# A nanobody against a *Brevundimonas* VapC toxin

The target is a VapC family toxin from a type II toxin-antitoxin system of *Brevundimonas*. The site considered here is largely helical, with strand and loop residues alongside, and mixes nonpolar and charged side chains.

Target sequence: MVNAYLDASVLYSVLIADTHSERVGAWLVDGPTVTFSLWTLTETSSALSHAQRTGRITAGERRGAEIEMDRLLDPTRPDAVIGPEDFLEARRLLERHTTLRAPDALHLAIAEREGWALATLDRGLAAAAEQQGVTLALP

Starting nanobody (VHH): EVQLVESGGGLVQTGDSLRLSCAASGSISGALAVAWFRQAPGKQRELVARVFLSGSIDYADFAKVRFTISRDTAKQTVYLQMSSLRPEDTAVYYCAVVYGLRLYWGQGTQVTVSS

Folding the sequences together gives this model.
Amino acid sequence: MVNAYLDASVLYSVLIADTHSERVGAWLVDGPTVTFSLWTLTETSSALSHAQRTGRITAGERRGAEIEMDRLLDPTRPDAVIGPEDFLEARRLLERHTTLRAPDALHLAIAEREGWALATLDRGLAAAAEQQGVTLALP
Amino acid sequence: EVQLVESGGGLVQTGDSLRLSCAASGSISGALAVAWFRQAPGKQRELVARVFLSGSIDYADFAKVRFTISRDTAKQTVYLQMSSLRPEDTAVYYCAVVYGLRLYWGQGTQVTVSS
Repeated sequence: MVNAYLDASVLYSVLIADTHSERVGAWLVDGPTVTFSLWTLTETSSALSHAQRTGRITAGERRGAEIEMDRLLDPTRPDAVIGPEDFLEARRLLERHTTLRAPDALHLAIAEREGWALATLDRGLAAAAEQQGVTLALP
Repeated sequence: EVQLVESGGGLVQTGDSLRLSCAASGSISGALAVAWFRQAPGKQRELVARVFLSGSIDYADFAKVRFTISRDTAKQTVYLQMSSLRPEDTAVYYCAVVYGLRLYWGQGTQVTVSS
């Protein structure tokens, strides 16, 4: 069974219907084992703020998405724990992949450390993952 | 949590039609996908049909002509209309829902098609 780590792009499409929700839904129907980090949740809240500010979603839709994210914090299914070495590795990744952005480098560092496949809709992050030998989960 | 209850299974004859229902215990309005699977004795569970949040529908090849999946959003219910049933359609039929990051399963309903 493949254990796949999610970045915020995938989690956003789970919470808010967008052009990628069908692709993500189809993938999840196949029954992958998925995980995320508190960074994934933080970055998703930032994306929700942007979506609300630009009128893409309402305050009510934002509130619903935040409630659903809180439900993902299940003590019987722990999220990925982030440690200081993830931040140091993220810096190394940024030196190696000069177009990678800091939030994405942290996702990559976590997935790499754990040997997890990475599920992302972000093409830049996907390209960096392949160069690092990290398997991409989302088709 | 989402709980799913399938109904509508039973013993039928070749050529008959049957409609399966899947009722959810809570709202599935935000579900990314709702699907029917089936599992014959000694076989692997296989996808029959799925409907996405967008309304798009995907059918397995064996189901494309004879089966129709539909969704009643007001009733939180998904249906599988099966027609021209054959003995090889005999299986336990399972409803499945993708909600949040989880795949939820019903307990299944038996469909038996006699020759």

All structures and effects on binding described here are computed, not measured. Residues are numbered sequentially along each chain, without an antibody scheme. Each step modifies the reference, the best design so far, in its binding loops (CDR1, CDR2 and CDR3).

## Step 1: p.Ser54Arg

A long cationic side chain replaces the binder's small, polar Ser54 in CDR2. The starting design cannot be placed reliably on the target, so the partners of its residues are unknown. Predicted affinity falls, and the variant's placement is also uncertain.

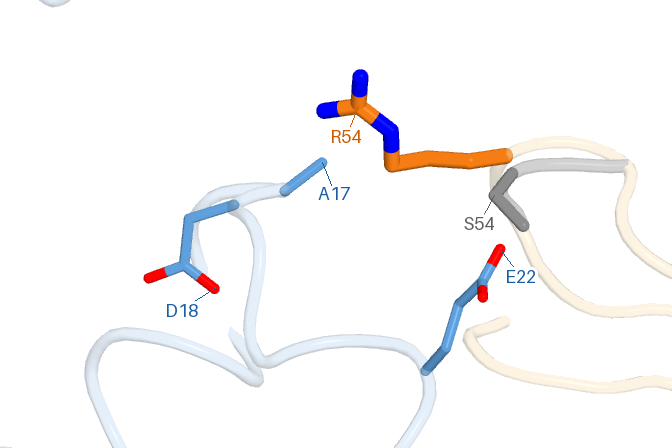
The p.Ser54Arg substitution, with the old side chain gray, the new one orange, and target Ala17, Asp18 and Glu22 blue. Only one of the repeated predictions is pictured each time, with dashes for its possible hydrogen bonds; the text follows the consensus of the predictions, so the two can differ.

## Step 2: p.Phe52Trp

The phenyl ring of CDR2 Phe52 grows into an indole. The variant comes out behind in the prediction, with no dependable geometry to explain why.

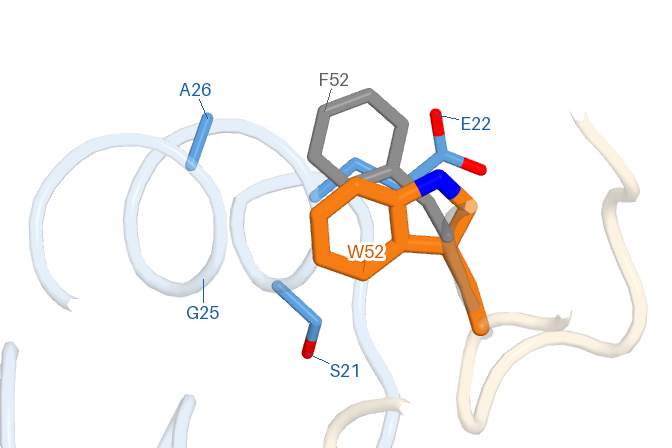
The p.Phe52Trp substitution beside target Ser21, Glu22, Gly25 and Ala26.

## Step 3: p.Ala33Lys/p.Ser56His/p.Val98Trp/p.Gly100Ile

These substitutions add a positive charge to CDR1, an imidazole to CDR2 and nonpolar bulk to CDR3. The design is predicted to bind worse, and the loss cannot be assigned to any one of them.

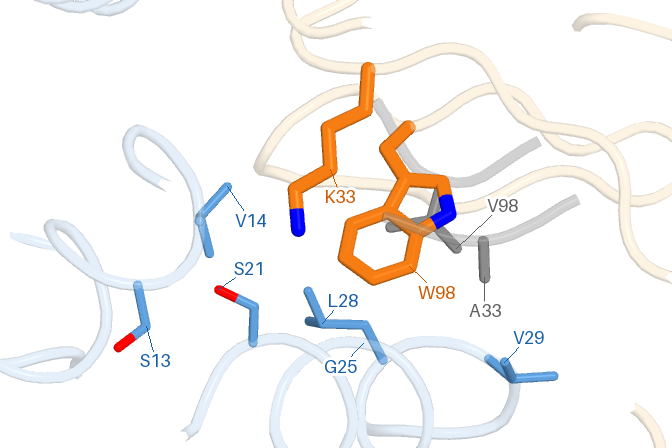
The p.Val98Trp and p.Ala33Lys substitutions with target Val14, Gly25, Leu28 and Val29.

## Step 4: p.Ser54Asp

CDR2 Ser54 now takes a negative charge. Predicted affinity drops. Neither charge tried improves on serine in this background, and no reliable contacts suggest a cause.

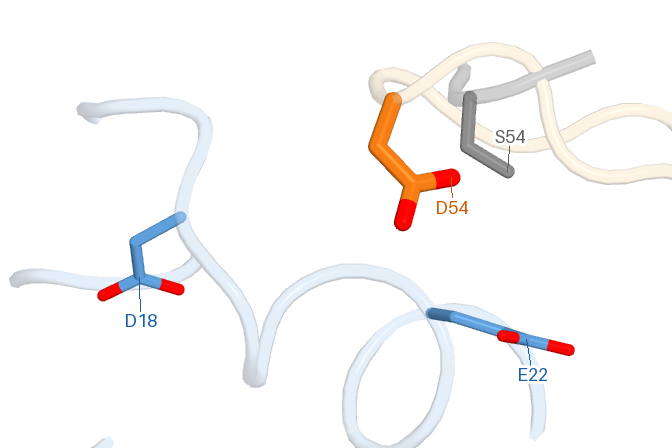
The p.Ser54Asp substitution near target Asp18 and Glu22.

## Step 5: p.Leu101Trp

In CDR3, branched Leu101 gives way to a broad, flat ring system. This variant falls behind in the prediction, its position on the target unresolved.

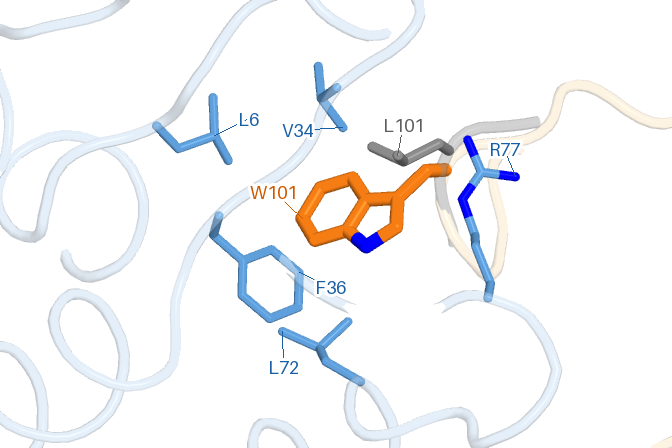
The p.Leu101Trp substitution near target Leu6, Phe36 and Leu72, with the old binder laid onto the new pose.

## Step 6: p.Leu32Arg/p.Phe52Val/p.Gly100Tyr/p.Leu101Tyr

CDR1 trades a leucine for a cation, CDR2 loses an aromatic ring, and CDR3 gains adjacent tyrosines. Together they lower predicted affinity, and their individual effects cannot be separated.

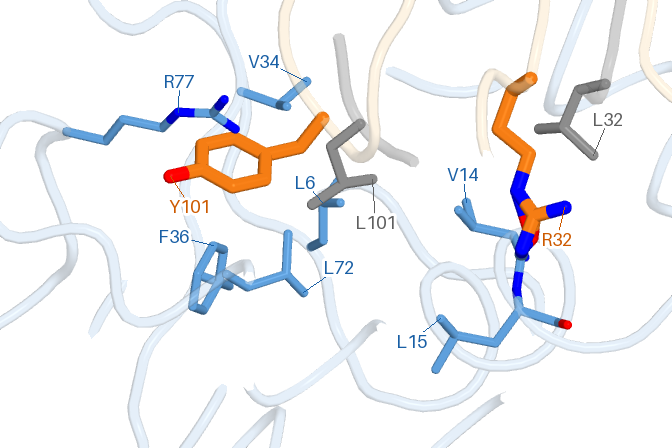
The p.Leu101Tyr and p.Leu32Arg substitutions with target Leu6, Val14, Phe36 and Leu72.

## Step 7: p.Leu32Ile/p.Ala33Ser/p.Ser56Phe/p.Val98Lys

Modest changes of shape and polarity in CDR1 accompany a new ring in CDR2 and a lysine in CDR3. The combination is predicted to bind worse and yields no trustworthy interface to interpret.

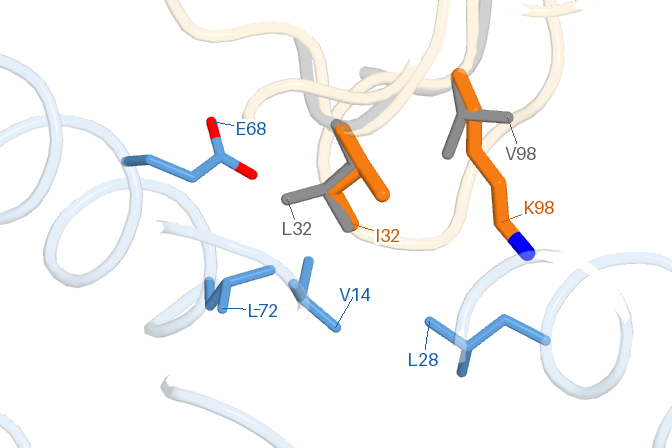
The p.Leu32Ile and p.Val98Lys substitutions near target Val14, Leu28, Glu68 and Leu72, with the old binder laid onto the new pose.

## Step 8: p.Leu101Tyr

Tyrosine replaces CDR3 Leu101, this time alone. Like tryptophan, it comes out behind in the prediction, and the starting design remains the reference.

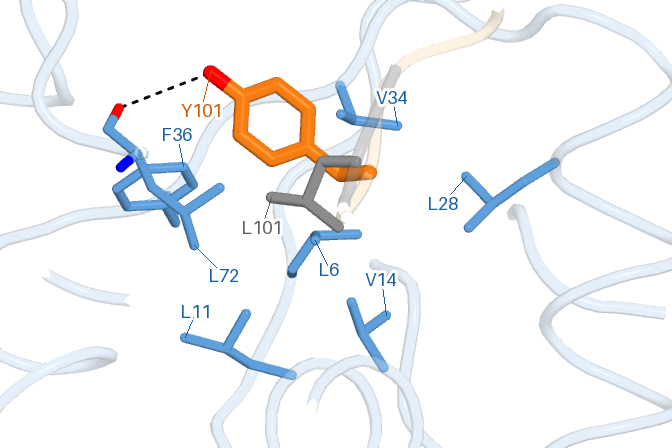
The p.Leu101Tyr substitution among target Leu6, Leu11, Val14, Phe36 and Leu72.

## Step 9: p.Gly100Val

Flexible Gly100 in CDR3 acquires a small branched side chain. Predicted affinity rises, and the variant becomes the reference. The binder now has a defined position, with Val100 resting against target Val14 and Glu68. Valine may both stiffen the loop and add nonpolar contact. Isoleucine and tyrosine appeared here only in combinations, so they do not establish a size limit.

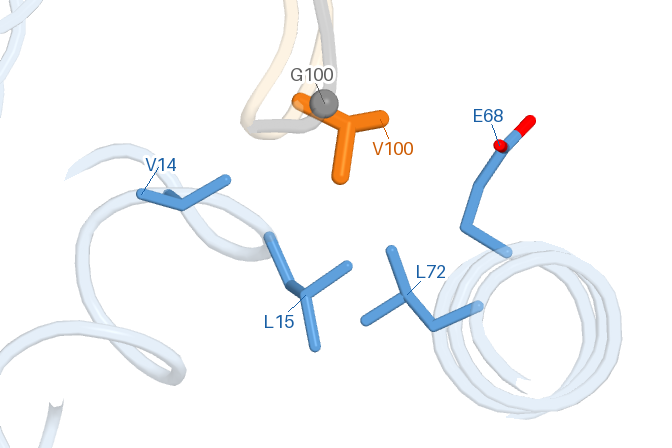
The p.Gly100Val substitution with target Val14, Leu15, Glu68 and Leu72.

## Step 10: p.Phe52Tyr

Binder Phe52, which lies against target Glu22 and Ala26, gains a hydroxyl. The design is predicted to bind worse and is set aside. Tyrosine touches the same residues, so the contacts do not explain the loss.

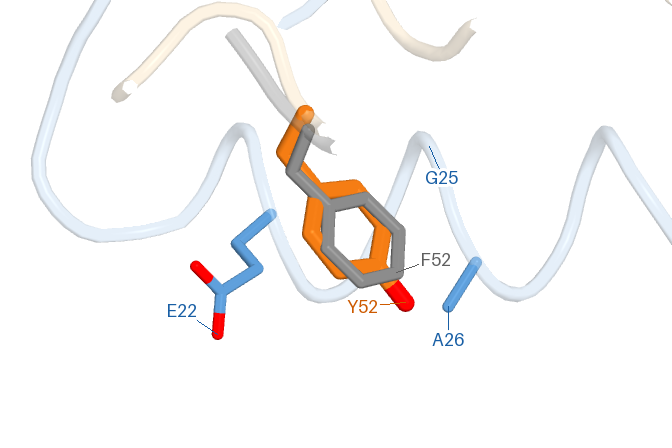
The p.Phe52Tyr substitution beside target Glu22, Gly25 and Ala26.

## Step 11: p.Ile57Thr

CDR2 Ile57, which makes no persistent contact with the target, becomes the smaller, more polar threonine. Predicted affinity rises sharply, and the substitution is kept. Thr57 does not engage the target either. An indirect effect on loop conformation is possible, but the contacts leave the gain unexplained.

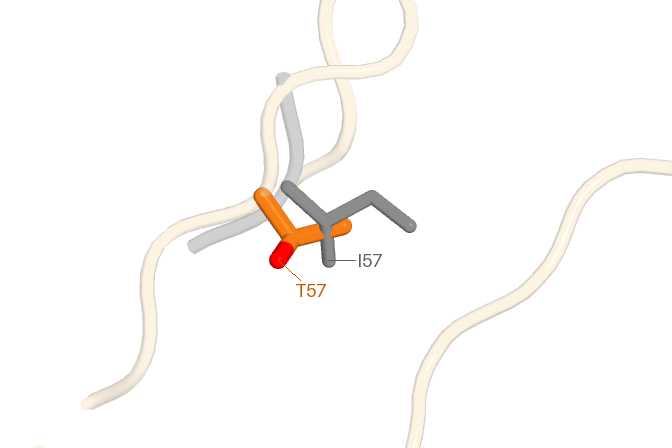
The p.Ile57Thr substitution, with no target residue close enough to draw.

## Step 12: p.Tyr99Val

Valine replaces CDR3 Tyr99, which leans on target Glu68 and forms a hydrogen bond with it. The variant comes out ahead in the prediction and becomes the reference. Val99 has no lasting target partner, but binder Ala33 now meets target Gly25. Removing the ring may let the binder settle closer to the helix there, outweighing the lost hydrogen bond.

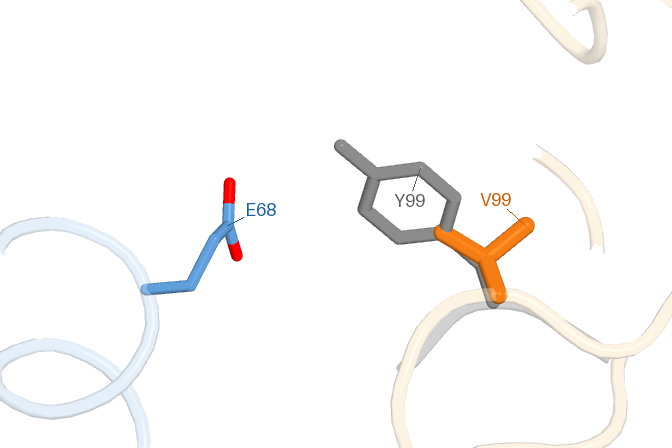
The p.Tyr99Val substitution near target Glu68.

## Step 13: p.Leu32Gln

CDR1 Leu32, which sits against target Val14 and Gly25, becomes a polar amide. The design is predicted to bind far worse, so leucine stays.

Gln32 exchanges that packing for a hydrogen bond to the Val14 backbone. Elsewhere, binder Arg50 gains a salt bridge to target Asp30, Ser54 a hydrogen bond to target Glu22, and Leu101 contact with target Leu28. These additions apparently cannot repay the loss of nonpolar packing and the cost of drawing an amide out of water.

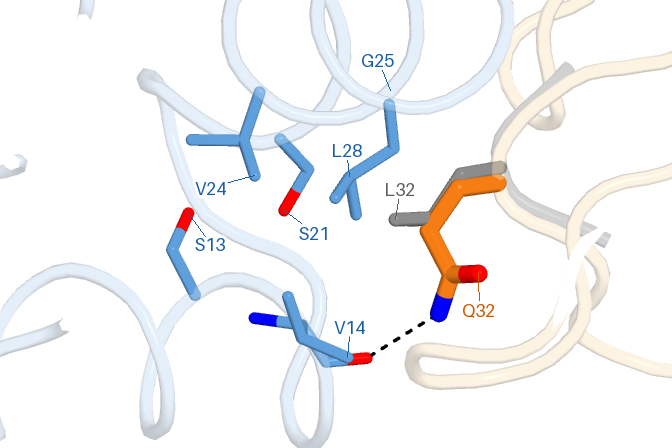
The p.Leu32Gln substitution among target Val14, Ser21, Val24 and Gly25.

## Step 14: p.Leu101Trp

Tryptophan again replaces binder Leu101, which in this reference nestles among target Leu6, Val14, Phe36 and Leu72. Predicted affinity falls steeply, and leucine is retained. The variant can no longer be positioned with confidence. The hydrophobic pocket probably accommodates a branched chain better than a large rigid ring, consistent with steps 5 and 8.

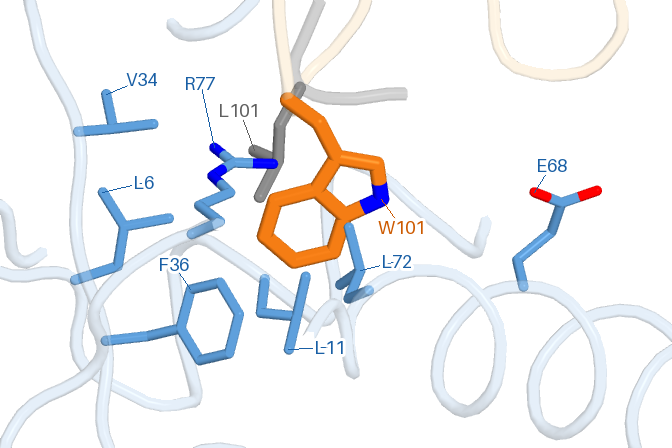
The p.Leu101Trp substitution near target Leu6, Leu11, Phe36 and Leu72, with the variant laid onto the earlier design's pose.

## Step 15: p.Phe52Tyr/p.Leu53Arg/p.Ser56Asn/p.Arg102Asp

In the reference's CDR2, Phe52 covers target Glu22 and Ala26, Leu53 only grazes target Ala17, and Ser56 hydrogen-bonds to Glu22. CDR3 Arg102 has no stable partner on the target. With all four replaced, the design comes out ahead in the prediction and becomes the reference.

Tyr52 preserves the ring's contacts, Arg53 hydrogen-bonds to the backbone of target Ser13 and Val14, and Asn56 adds packing to its bond with Glu22. Asp102, reversed in charge, forms a salt bridge with target Arg77. Binder Ser54 also bonds to Glu22 and Leu32 reaches target Ser21 and Val24, while Val100 loses touch with target Val14.

The new polar pairings plausibly drive the gain, but no single substitution can be credited. Tyr52, unfavorable alone in step 10, may simply be tolerated.

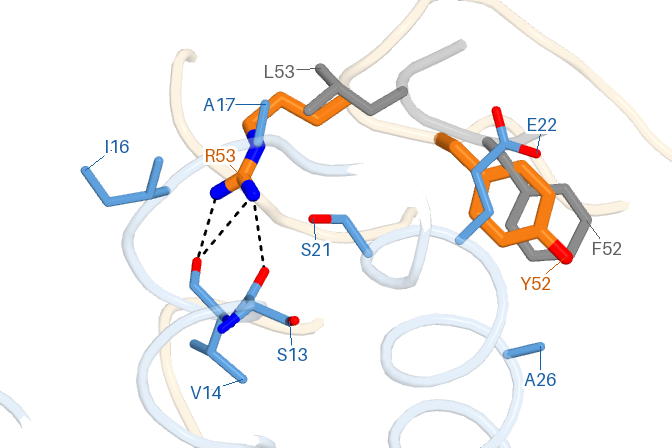
The p.Phe52Tyr and p.Leu53Arg substitutions with target Ser13, Val14, Ala17, Glu22 and Ala26.

## Step 16: p.Tyr52Asn

Binder Tyr52, spanning target Glu22 and Ala26, shrinks to asparagine. The variant is predicted to bind much worse and is dropped. Asn52 touches Glu22 and hydrogen-bonds to it but no longer reaches Ala26. Binder Val100 regains target Val14, while Leu32 loses target Ser21. A ring lying across this turn of helix seems worth more than another hydrogen bond.

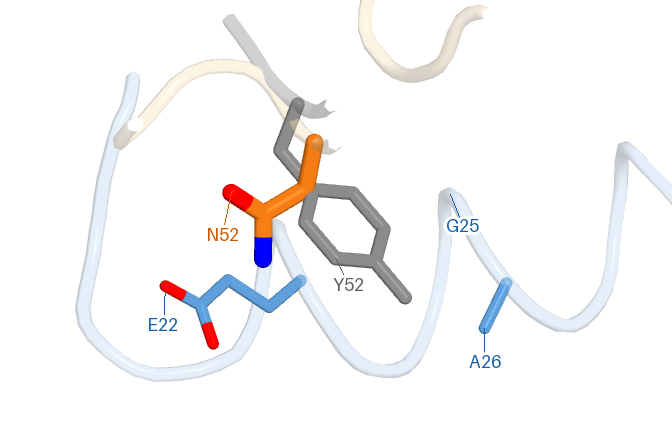
The p.Tyr52Asn substitution beside target Glu22, Gly25 and Ala26.

## The resulting design

The best design is that of step 15, carrying p.Phe52Tyr/p.Leu53Arg/p.Ser56Asn/p.Ile57Thr/p.Tyr99Val/p.Gly100Val/p.Arg102Asp. It is predicted to bind far better than the start, and its interface is modelled with confidence.

Final sequence: EVQLVESGGGLVQTGDSLRLSCAASGSISGALAVAWFRQAPGKQRELVARVYRSGNTDYADFAKVRFTISRDTAKQTVYLQMSSLRPEDTAVYYCAVVVVLDLYWGQGTQVTVSS

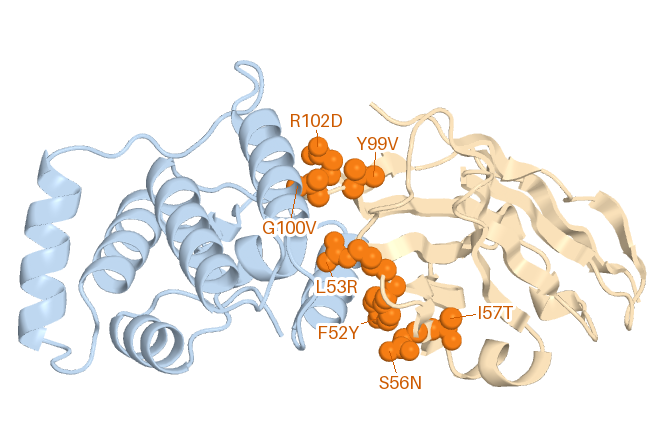
The whole final complex, with the target pale blue, the binder pale orange, and side chains that differ from the start as orange spheres.

## What the target wants from a binder

The predictions favor an aliphatic core. Binder Leu101 fits among target Leu6, Leu11, Val14, Phe36 and Leu72, while Leu32 covers target Val14, Ser21, Val24 and Gly25. Binder Phe37, Arg50, Val98 and Leu103 gather around target Val29. At binder position 52, a six-membered aromatic ring is preferred across target Glu22 and Ala26.

Around this core, the predictions favor a set of complementary polar groups: Arg53 for the target backbone, neutral Ser54 and Asn56 for target Glu22, and Asp102 for target Arg77. They also favor valine at binder positions 99 and 100 and threonine at 57, although of these only Val100 steadily touches the target.

The changes they penalize most clearly are a polar side chain at binder position 32, a bulky aromatic at 101, and loss of the ring at 52. At 32 and 52, a new hydrogen bond does not make up for the predicted cost of lost packing.